# Nanobody substitutions against a DUF3368 protein

A tyrosine set among leucines on a helix is the landmark of this site on the DUF3368 domain-containing protein from Halochromatium glycolicum. The site also includes an aspartate, a lysine and an arginine.

Target sequence: MRRDAIVANTGPLIALDGIGQLGLLVRLFDRVLVPKTVAEELTAKQDSQATRLPNELVTVGPTTALDPLLTEMLDPGEAGVIHTALAERLLQVLIDERKGRKLARLYGLQVFGTARLLVEAKRGGLLASVTQSMEAMRSNGYWIDDKILDWAATVAGERT

Starting nanobody: QVQLQESGGGLVQPGGSLRLSCAASGSSISISIVGWYRQAPGKQREPVAISFLGGETIYAEPVKGRFTISRDNAQNKVYLQMNSLKPEDTAVYYCWLLDLVLYVDSWGQGTQVTVSS

Computed backbone of the complex, before any changes:
């Protein structure tokens, strides 16, 4: 059984696309929402390599103006993720940035990072190696703290 | 239904103080994020102060050090202490509540604060 729904930020989408694993999201979640602000950031960041979102990832425009507190404190993508989750009554967000994760938790949201997503994918039989995936992301230039890699390797059973 | 009723607004001279009060019914503030927003004529509603569960607070930059948000969970009330008031603080102030069990937000009707010589 897949998890219900998740609202995804720019960074994790780029990281997953860079290793050919955007499909994990639709296999792990019934609904994957991409705020318009995130879709705009993806378009702006693709000068050298295009990211094309699968049709199963639903782009969502806000029905209300973004909360100025969120836009003052966060990048537009992260603000859009939190706003969309609250507006759609969804509990789960995919955010890797520390400040965005902290604020999402303060709003009572369940926060996934890319590392946790990969661990859940391996536990579900959808991914052979978390550490290989994360190293591939690093090779693509995605920043992953050594402590996060060590944590993921441990909980995925890929270290001694 | 959640209802929020603000009080405590009024006319005050620059440098003065006001304390706004917001009485909540239909939801408990102890399970809610609560806050204050304001809207000056011709401007968008903007956040002033937000109180999260667990004691974290966030203040808009123009009011830091002058305004203090607080709660009384037993009375189900939210307060905004506004000190060192400036003419640019003139606005309608709205109480805001997000119920974290139901994920439904609610707004009060607003209370006018006017800072003028």
């Amino acid at each position: 059984m897949r998890r219900d729904a998740i609202v995804a930020n720019t960074g994790p989408l780029i990281a997953l696309d860079g290793i050919g694993q955007l499909g994990l999201l639709v296999r792990l979640f019934d609904r994957v929402l991409v705020p318009k602000t995130v879709a705009e950031e993806l378009t702006a960041k693709q000068d050298s390599q295009a990211t094309r979102l699968p049709n199963e990832l639903v782009t969502v425009g806000p029905t209300t103006a973004l909360d100025p507190l969120l836009t003052e404190m966060l990048d537009p993508g992260e603000a859009g993720v939190i706003h969309t989750a609250l507006a759609e009554r969804l509990l789960q967000v995919l955010i890797d940035e520390r400040k965005g994760r902290k604020l999402a938790r303060l709003y009572g949201l369940q926060v996934f990072g890319t590392a946790r997503l990969l661990v859940e994918a391996k536990r579900g039989g959808l991914l052979a190696s978390v550490t290989q995936s994360m190293e591939a992301m690093r090779s693509n230039g995605y920043w992953i703290d050594d402590k996060i890699l060590d944590w993921a390797a441990t909980v995925a059973g890929e270290r001694t | 239904q959640v209802q929020l009723q603000e009080s405590g607004g009024g006319l005050v001279q620059p440098g003065g103080s006001l304390r706004l009060s917001c009485a909540a019914s239909g939801s408990s503030i102890s399970i809610s994020i609560v806050g204050w927003y304001r809207q000056a004529p011709g401007k968008q509603r903007e956040p002033v102060a937000i109180s999260f569960l667990g004691g974290e607070t966030i203040y808009a930059e123009p009011v830091k050090g002058r305004f203090t948000i607080s709660r009384d969970n037993a009375q189900n009330k939210v307060y905004l202490q506004m000190n060192s008031l400036k003419p640019e603080d003139t606005a309608v102030y709205y109480c805001w509540l997000l119920d974290l069990v139901l994920y439904v937000d609610s707004w009060g009707q607003g209370t006018q604060v006017t800072v003028s010589s």

Numbering is sequential along each chain and follows no antibody scheme. All structures and outcomes here are computed predictions, with no experiment to confirm them.

That tyrosine is target Y107, and the binder initially meets it with I33, F52 and L98. Binder P47, I50 and I58 cover the hydrophobic patch of target P68, L69 and M73. Binder Y37 hydrogen-bonds to target D67, binder E56 forms a salt bridge with target K102, and binder Y103 reaches the target loop carrying R89 and L91.

Each mutant is made from the best design so far, called the template, and compared with it. All substitutions are in the binder.

## I33V

Problem: What does I33V, in CDR1, do to the complex?

Solution: The mutant scores about level with the template, which is kept. I33 rests against target Y107, whereas valine, one carbon shorter, only grazes target L106. Binder Y103 also gains contact with target L109, which may offset the loss.

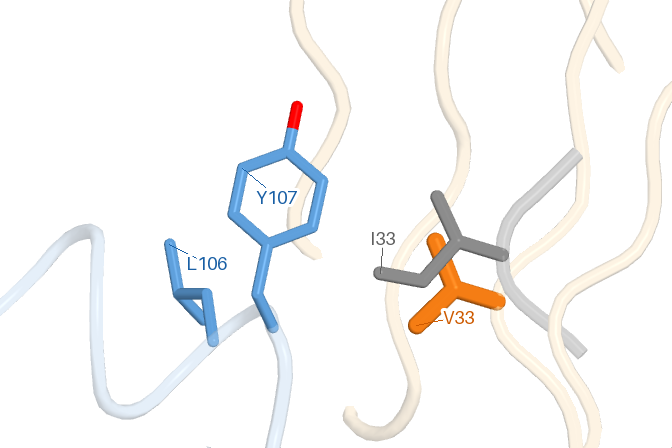
I33V beside target L106 and Y107, with the old side chain gray, the new one orange and target residues blue. Dashes in these pictures mark polar contacts in a single prediction; the text counts only contacts that most of the models share.

## F52Y

Problem: How does F52Y, which adds a hydroxyl in CDR2, fare?

Solution: It is predicted to destabilize the complex greatly and is dropped. F52 lies against target L103, L106 and Y107, but the mutant cannot be placed reliably on the target. A plausible reason is that the hydroxyl would give up water without finding a partner in this greasy spot.

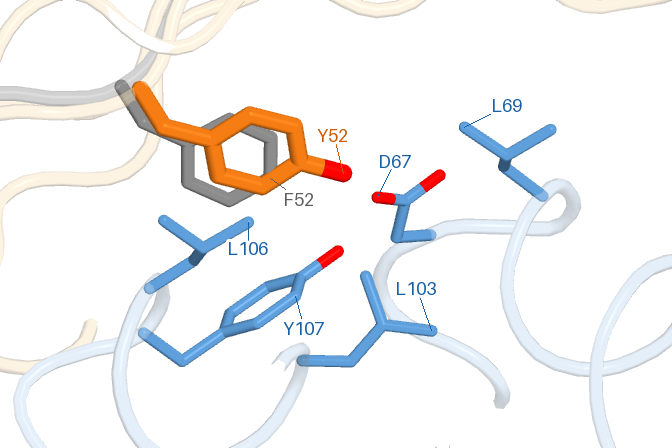
F52Y with target D67, L69, L103, L106 and Y107.

## I50V

Problem: What follows from shortening a CDR2 side chain with I50V?

Solution: The mutant scores above the template and replaces it. Isoleucine and valine both contact target L69, so the contacts alone do not explain the gain. Valine keeps the branched, hydrophobic character and may simply fit more comfortably.

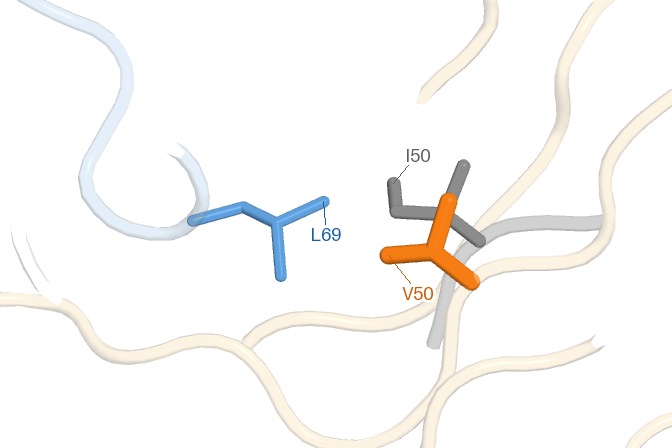
I50V next to target L69.

## F52L, L98K, L100R and Y103M

Problem: What happens when F52L in CDR2 joins L98K, L100R and Y103M in CDR3?

Solution: Together they score far below the template and are discarded. In the template, F52 meets target L106 and Y107, L98 meets target L86 and Y107, L100 brushes target Y107, and Y103 lies on target L86 and L91. The mutant has no dependable modelled position. Positive charges near hydrophobic surface could be costly, as could the lost rings, but no single substitution can be blamed.

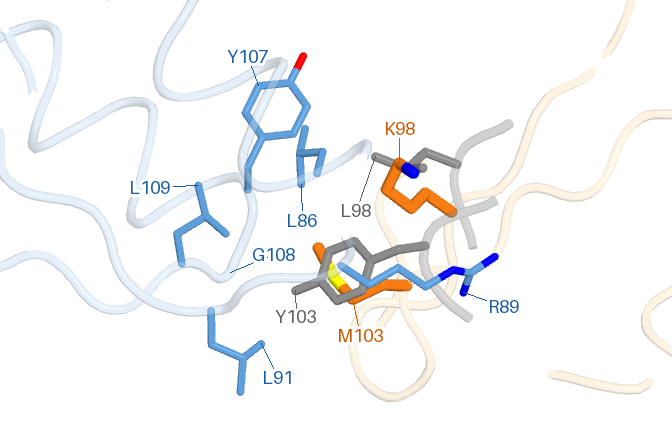
Y103M and L98K with target L86, R89, L91 and Y107.

## I33V with V50 in place

Problem: How does I33V fare in a template that carries V50?

Solution: Predicted stability is essentially unchanged, and I33 stays. Valine again trades packing against target Y107 for a glancing touch on target L106. No other contact is gained this time, which suggests that isoleucine's extra carbon contributes little.

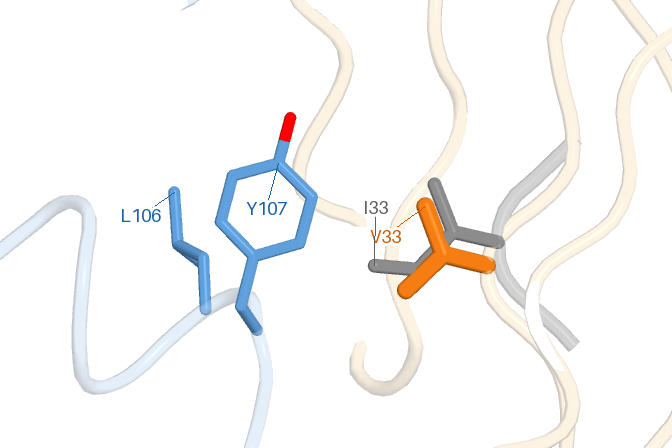
I33V near target L106 and Y107.

## I33Q

Problem: What is the effect of placing an amide in CDR1 with I33Q?

Solution: This substitution is predicted to destabilize the complex and is not kept. Glutamine reaches target Y107 as isoleucine does, and binder F52 even picks up target L69, so the contacts do not account for the decline. A flexible, polar side chain may pay more to settle here than a branched hydrocarbon does.

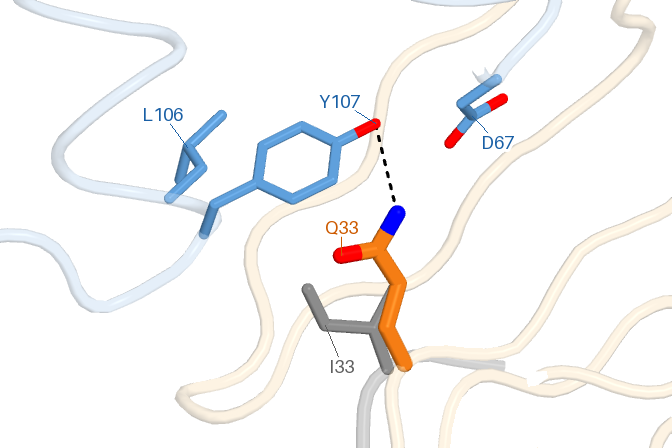
I33Q with target D67, L106 and Y107.

## F52V

Problem: How does the complex respond to F52V in CDR2?

Solution: The mutant scores far below the template, so F52 remains. The phenyl ring spans target L106 and Y107, and with valine no trustworthy arrangement emerges. Valine is hydrophobic too, but probably lacks the reach and flat face that suit this surface.

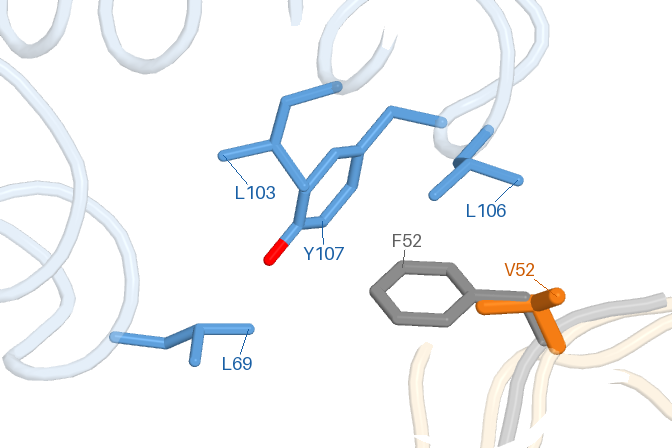
F52V laid onto the template's pose, with target L69, L103, L106 and Y107.

## I33F, F52Q, L102M and Y103G

Problem: What comes of changing all three CDRs with I33F, F52Q, L102M and Y103G?

Solution: A large destabilization is predicted, and the template stands. Its I33 and F52 share target Y107, its L102 makes a backbone hydrogen bond to target R89, and its Y103 covers target L86 and L91. The mutant's placement is too uncertain to show what survives. Glutamine makes a hydrophobic contact polar and glycine removes a side chain altogether, though their effects cannot be separated from the rest.

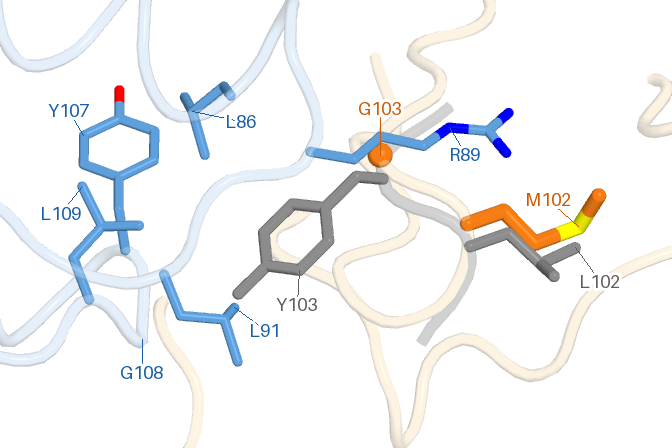
Y103G and L102M laid onto the template's pose, with target L86, R89, L91 and Y107.

## I33W

Problem: Where does I33W, in CDR1, leave the design?

Solution: It scores far below the template and is set aside. Isoleucine sits against target Y107, while the tryptophan mutant finds no convincing fit. With valine tolerated and glutamine unfavorable, this position appears to prefer a compact hydrophobic side chain, and an indole is probably too bulky.

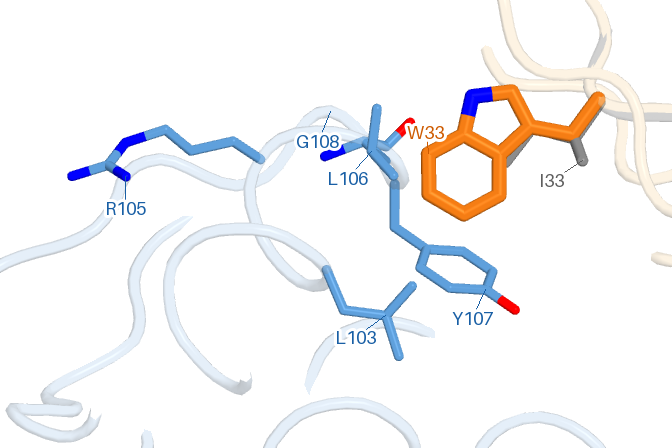
I33W laid onto the template's pose, with target L103, R105, L106, Y107 and G108.

## W96Y

Problem: What does W96Y do at the base of CDR3?

Solution: It is predicted to stabilize the complex and enters the template. Tryptophan lightly touches target D67 and Y107, and tyrosine skims only D67. The new packing appears elsewhere, between binder Y37 and target D67 and between binder F52 and target L69. The smaller ring may let these residues settle closer to the target.

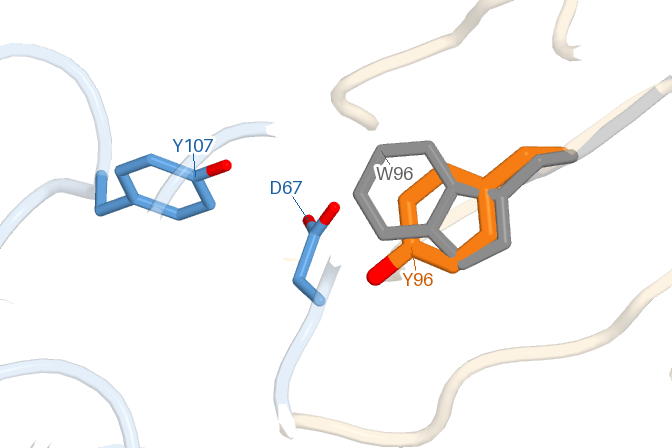
W96Y with target D67 and Y107.

## Y96D

Problem: What if the same position takes an acid, through Y96D?

Solution: The result scores far below the template, which keeps Y96. Tyrosine makes only marginal contact with target D67, yet the aspartate mutant cannot be positioned with confidence. Repulsion from D67 is one possible cause, and the loss of a ring that supports neighboring binder residues is another.

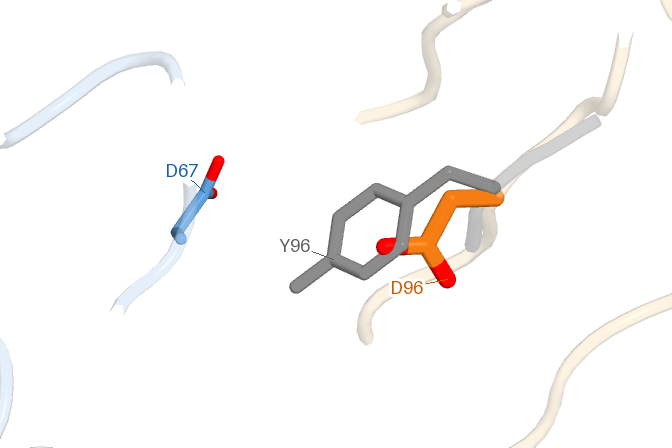
Y96D laid onto the template's pose, beside target D67.

## V50I, F52Y, E56Y and Y103F

Problem: How do V50I, F52Y and E56Y in CDR2 fare together with Y103F in CDR3?

Solution: They are predicted to destabilize the complex severely, and none is retained. In the template, V50 and F52 share target L69, E56 pairs with target K102, and Y103 rests on target L86 and L91. No reliable complex is obtained for the mutant. F52Y was very damaging alone and could suffice, although V50I also reverses an earlier gain and E56Y removes the charge needed for the salt bridge.

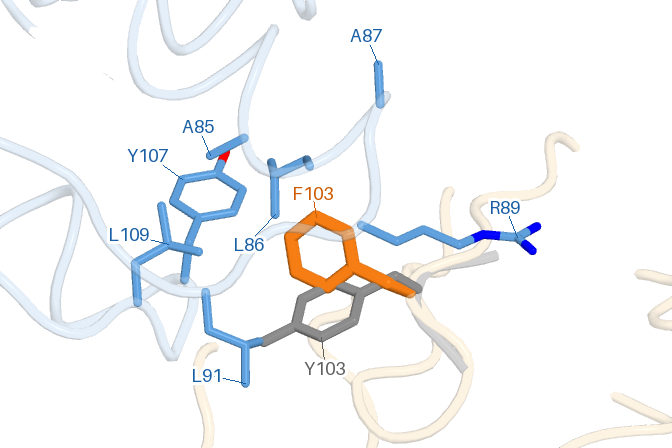
Y103F laid onto the template's pose, with target A85, L86, R89 and L91.

## V104E

Problem: What is the outcome of adding a negative charge to CDR3 with V104E?

Solution: The mutant scores below the template, and V104 stays. Valine hardly reaches target R89, whereas glutamate forms a salt bridge with it, so the contacts do not explain the result. One possibility is that the ion pair fails to repay the cost of restraining and partly dehydrating the charged side chains.

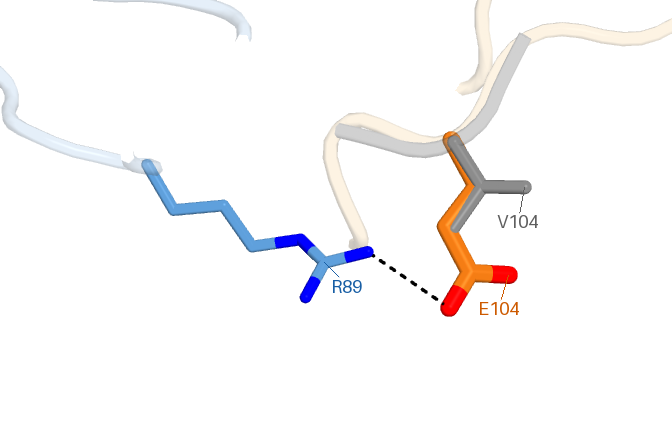
V104E beside target R89.

## F52M

Problem: How does F52M, a flexible hydrophobic substitution in CDR2, compare?

Solution: It is predicted to destabilize the complex sharply and is rejected. F52 now touches target L69, L106 and Y107, and methionine leaves the binder without a well-defined placement. Taken with the tyrosine and valine mutants, this suggests a need for a ring that is both flat and wholly nonpolar.

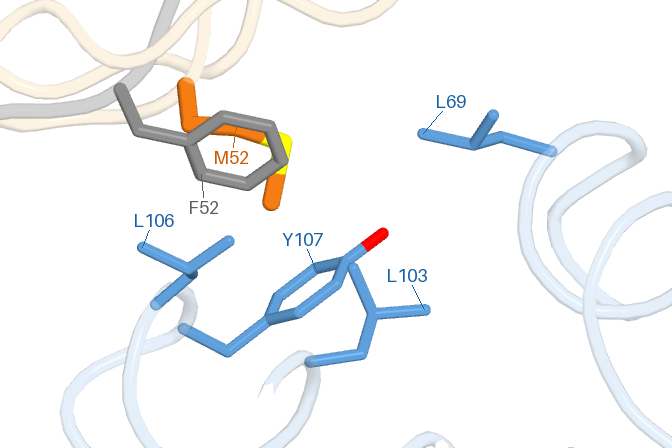
F52M with target L69, L103, L106 and Y107.

## I33V, L53P, L102D and Y103R

Problem: What results from I33V in CDR1, L53P in CDR2, and L102D and Y103R in CDR3?

Solution: This mutant scores above the template, and all four substitutions are carried forward. Y103 lay against target L86 and L91. R103 instead lies along target L86 and R89 and hydrogen-bonds to the backbone of target A85 and L90. Arginine may suit this spot because its hydrocarbon stem can pack while its tip donates hydrogen bonds to carbonyls.

Binder D102 makes a backbone hydrogen bond to target R89, which L102 only brushed in the preceding template. V33 keeps the contact with target Y107, and neither leucine nor proline at binder position 53 steadily touches the target. Elsewhere, binder L100 gains packing against target Y107 and binder F52 loses target L69. The CDR3 changes are a plausible source of the gain, but no mutant isolates them.

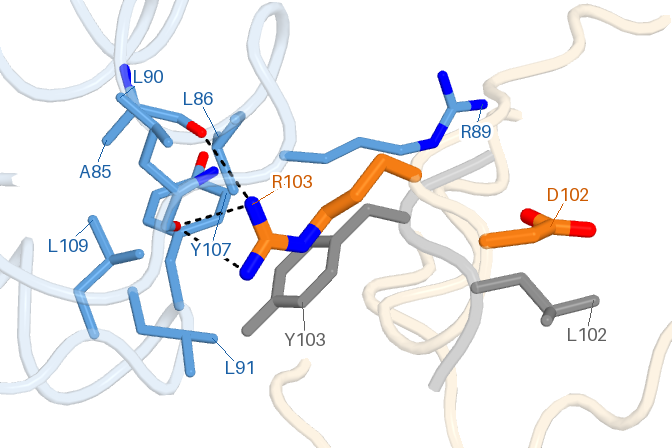
Y103R and L102D with target A85, L86, R89, L90 and L91.

## V50K, E56W, L100F and D102Y

Problem: What do V50K and E56W in CDR2 do alongside L100F and D102Y in CDR3?

Solution: The combination scores far below the template and is not adopted. In the template, V50 contacts target L69, E56 pairs with target K102 and leans on target L106, L100 meets target Y107, and the backbone of D102 bonds to target R89. The mutant yields no credible pose. A lysine facing leucine and the loss of the salt-bridging acid are reasonable suspects, though neither is tested alone.

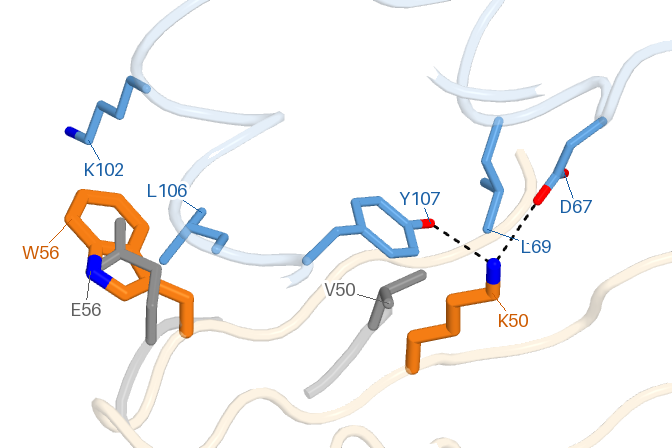
E56W and V50K with target D67, L69, K102, L106 and Y107.

## The design with I33V, I50V, L53P, W96Y, L102D and Y103R

The best design overall carries these six substitutions. It scores far above the starting nanobody, and its interface is predicted with confidence.

Final sequence: QVQLQESGGGLVQPGGSLRLSCAASGSSISISVVGWYRQAPGKQREPVAVSFPGGETIYAEPVKGRFTISRDNAQNKVYLQMNSLKPEDTAVYYCYLLDLVDRVDSWGQGTQVTVSS

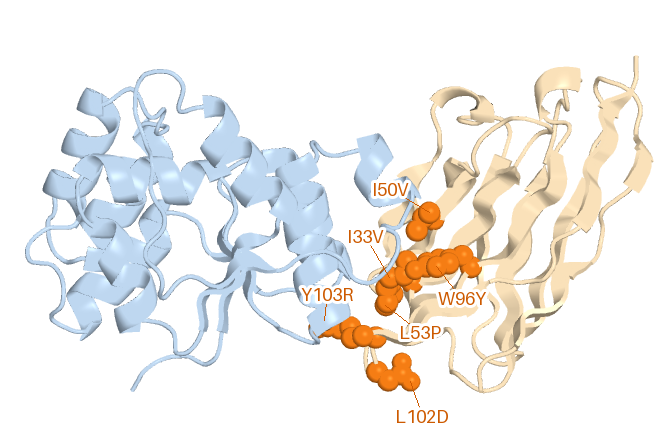
The whole final complex, with the target pale blue, the binder pale orange and the side chains that differ from the start as orange spheres.

## What this target wants from a binder

The predictions favor hydrophobic cover for target Y107, supplied by binder V33, F52, L98 and L100. Position 52 appears to need phenylalanine, since tyrosine, valine and methionine each bring a large predicted loss. Position 33 suits valine or isoleucine, with glutamine poorer and tryptophan much poorer.

Around target D67, L69 and M73, the modelled interface uses binder Y37, P47, V50 and I58. Valine is preferred to isoleucine at binder position 50, and tyrosine to tryptophan at 96, where aspartate is strongly disfavored.

The favored design also keeps binder E56 opposite target K102, and engages the target stretch from A85 to L90 through binder D102 and R103, though these positions were only varied in combination. The predictions argue against glutamate at binder position 104 despite its salt bridge and, more tentatively, against charges at the hydrophobic binder positions 50, 98 and 100.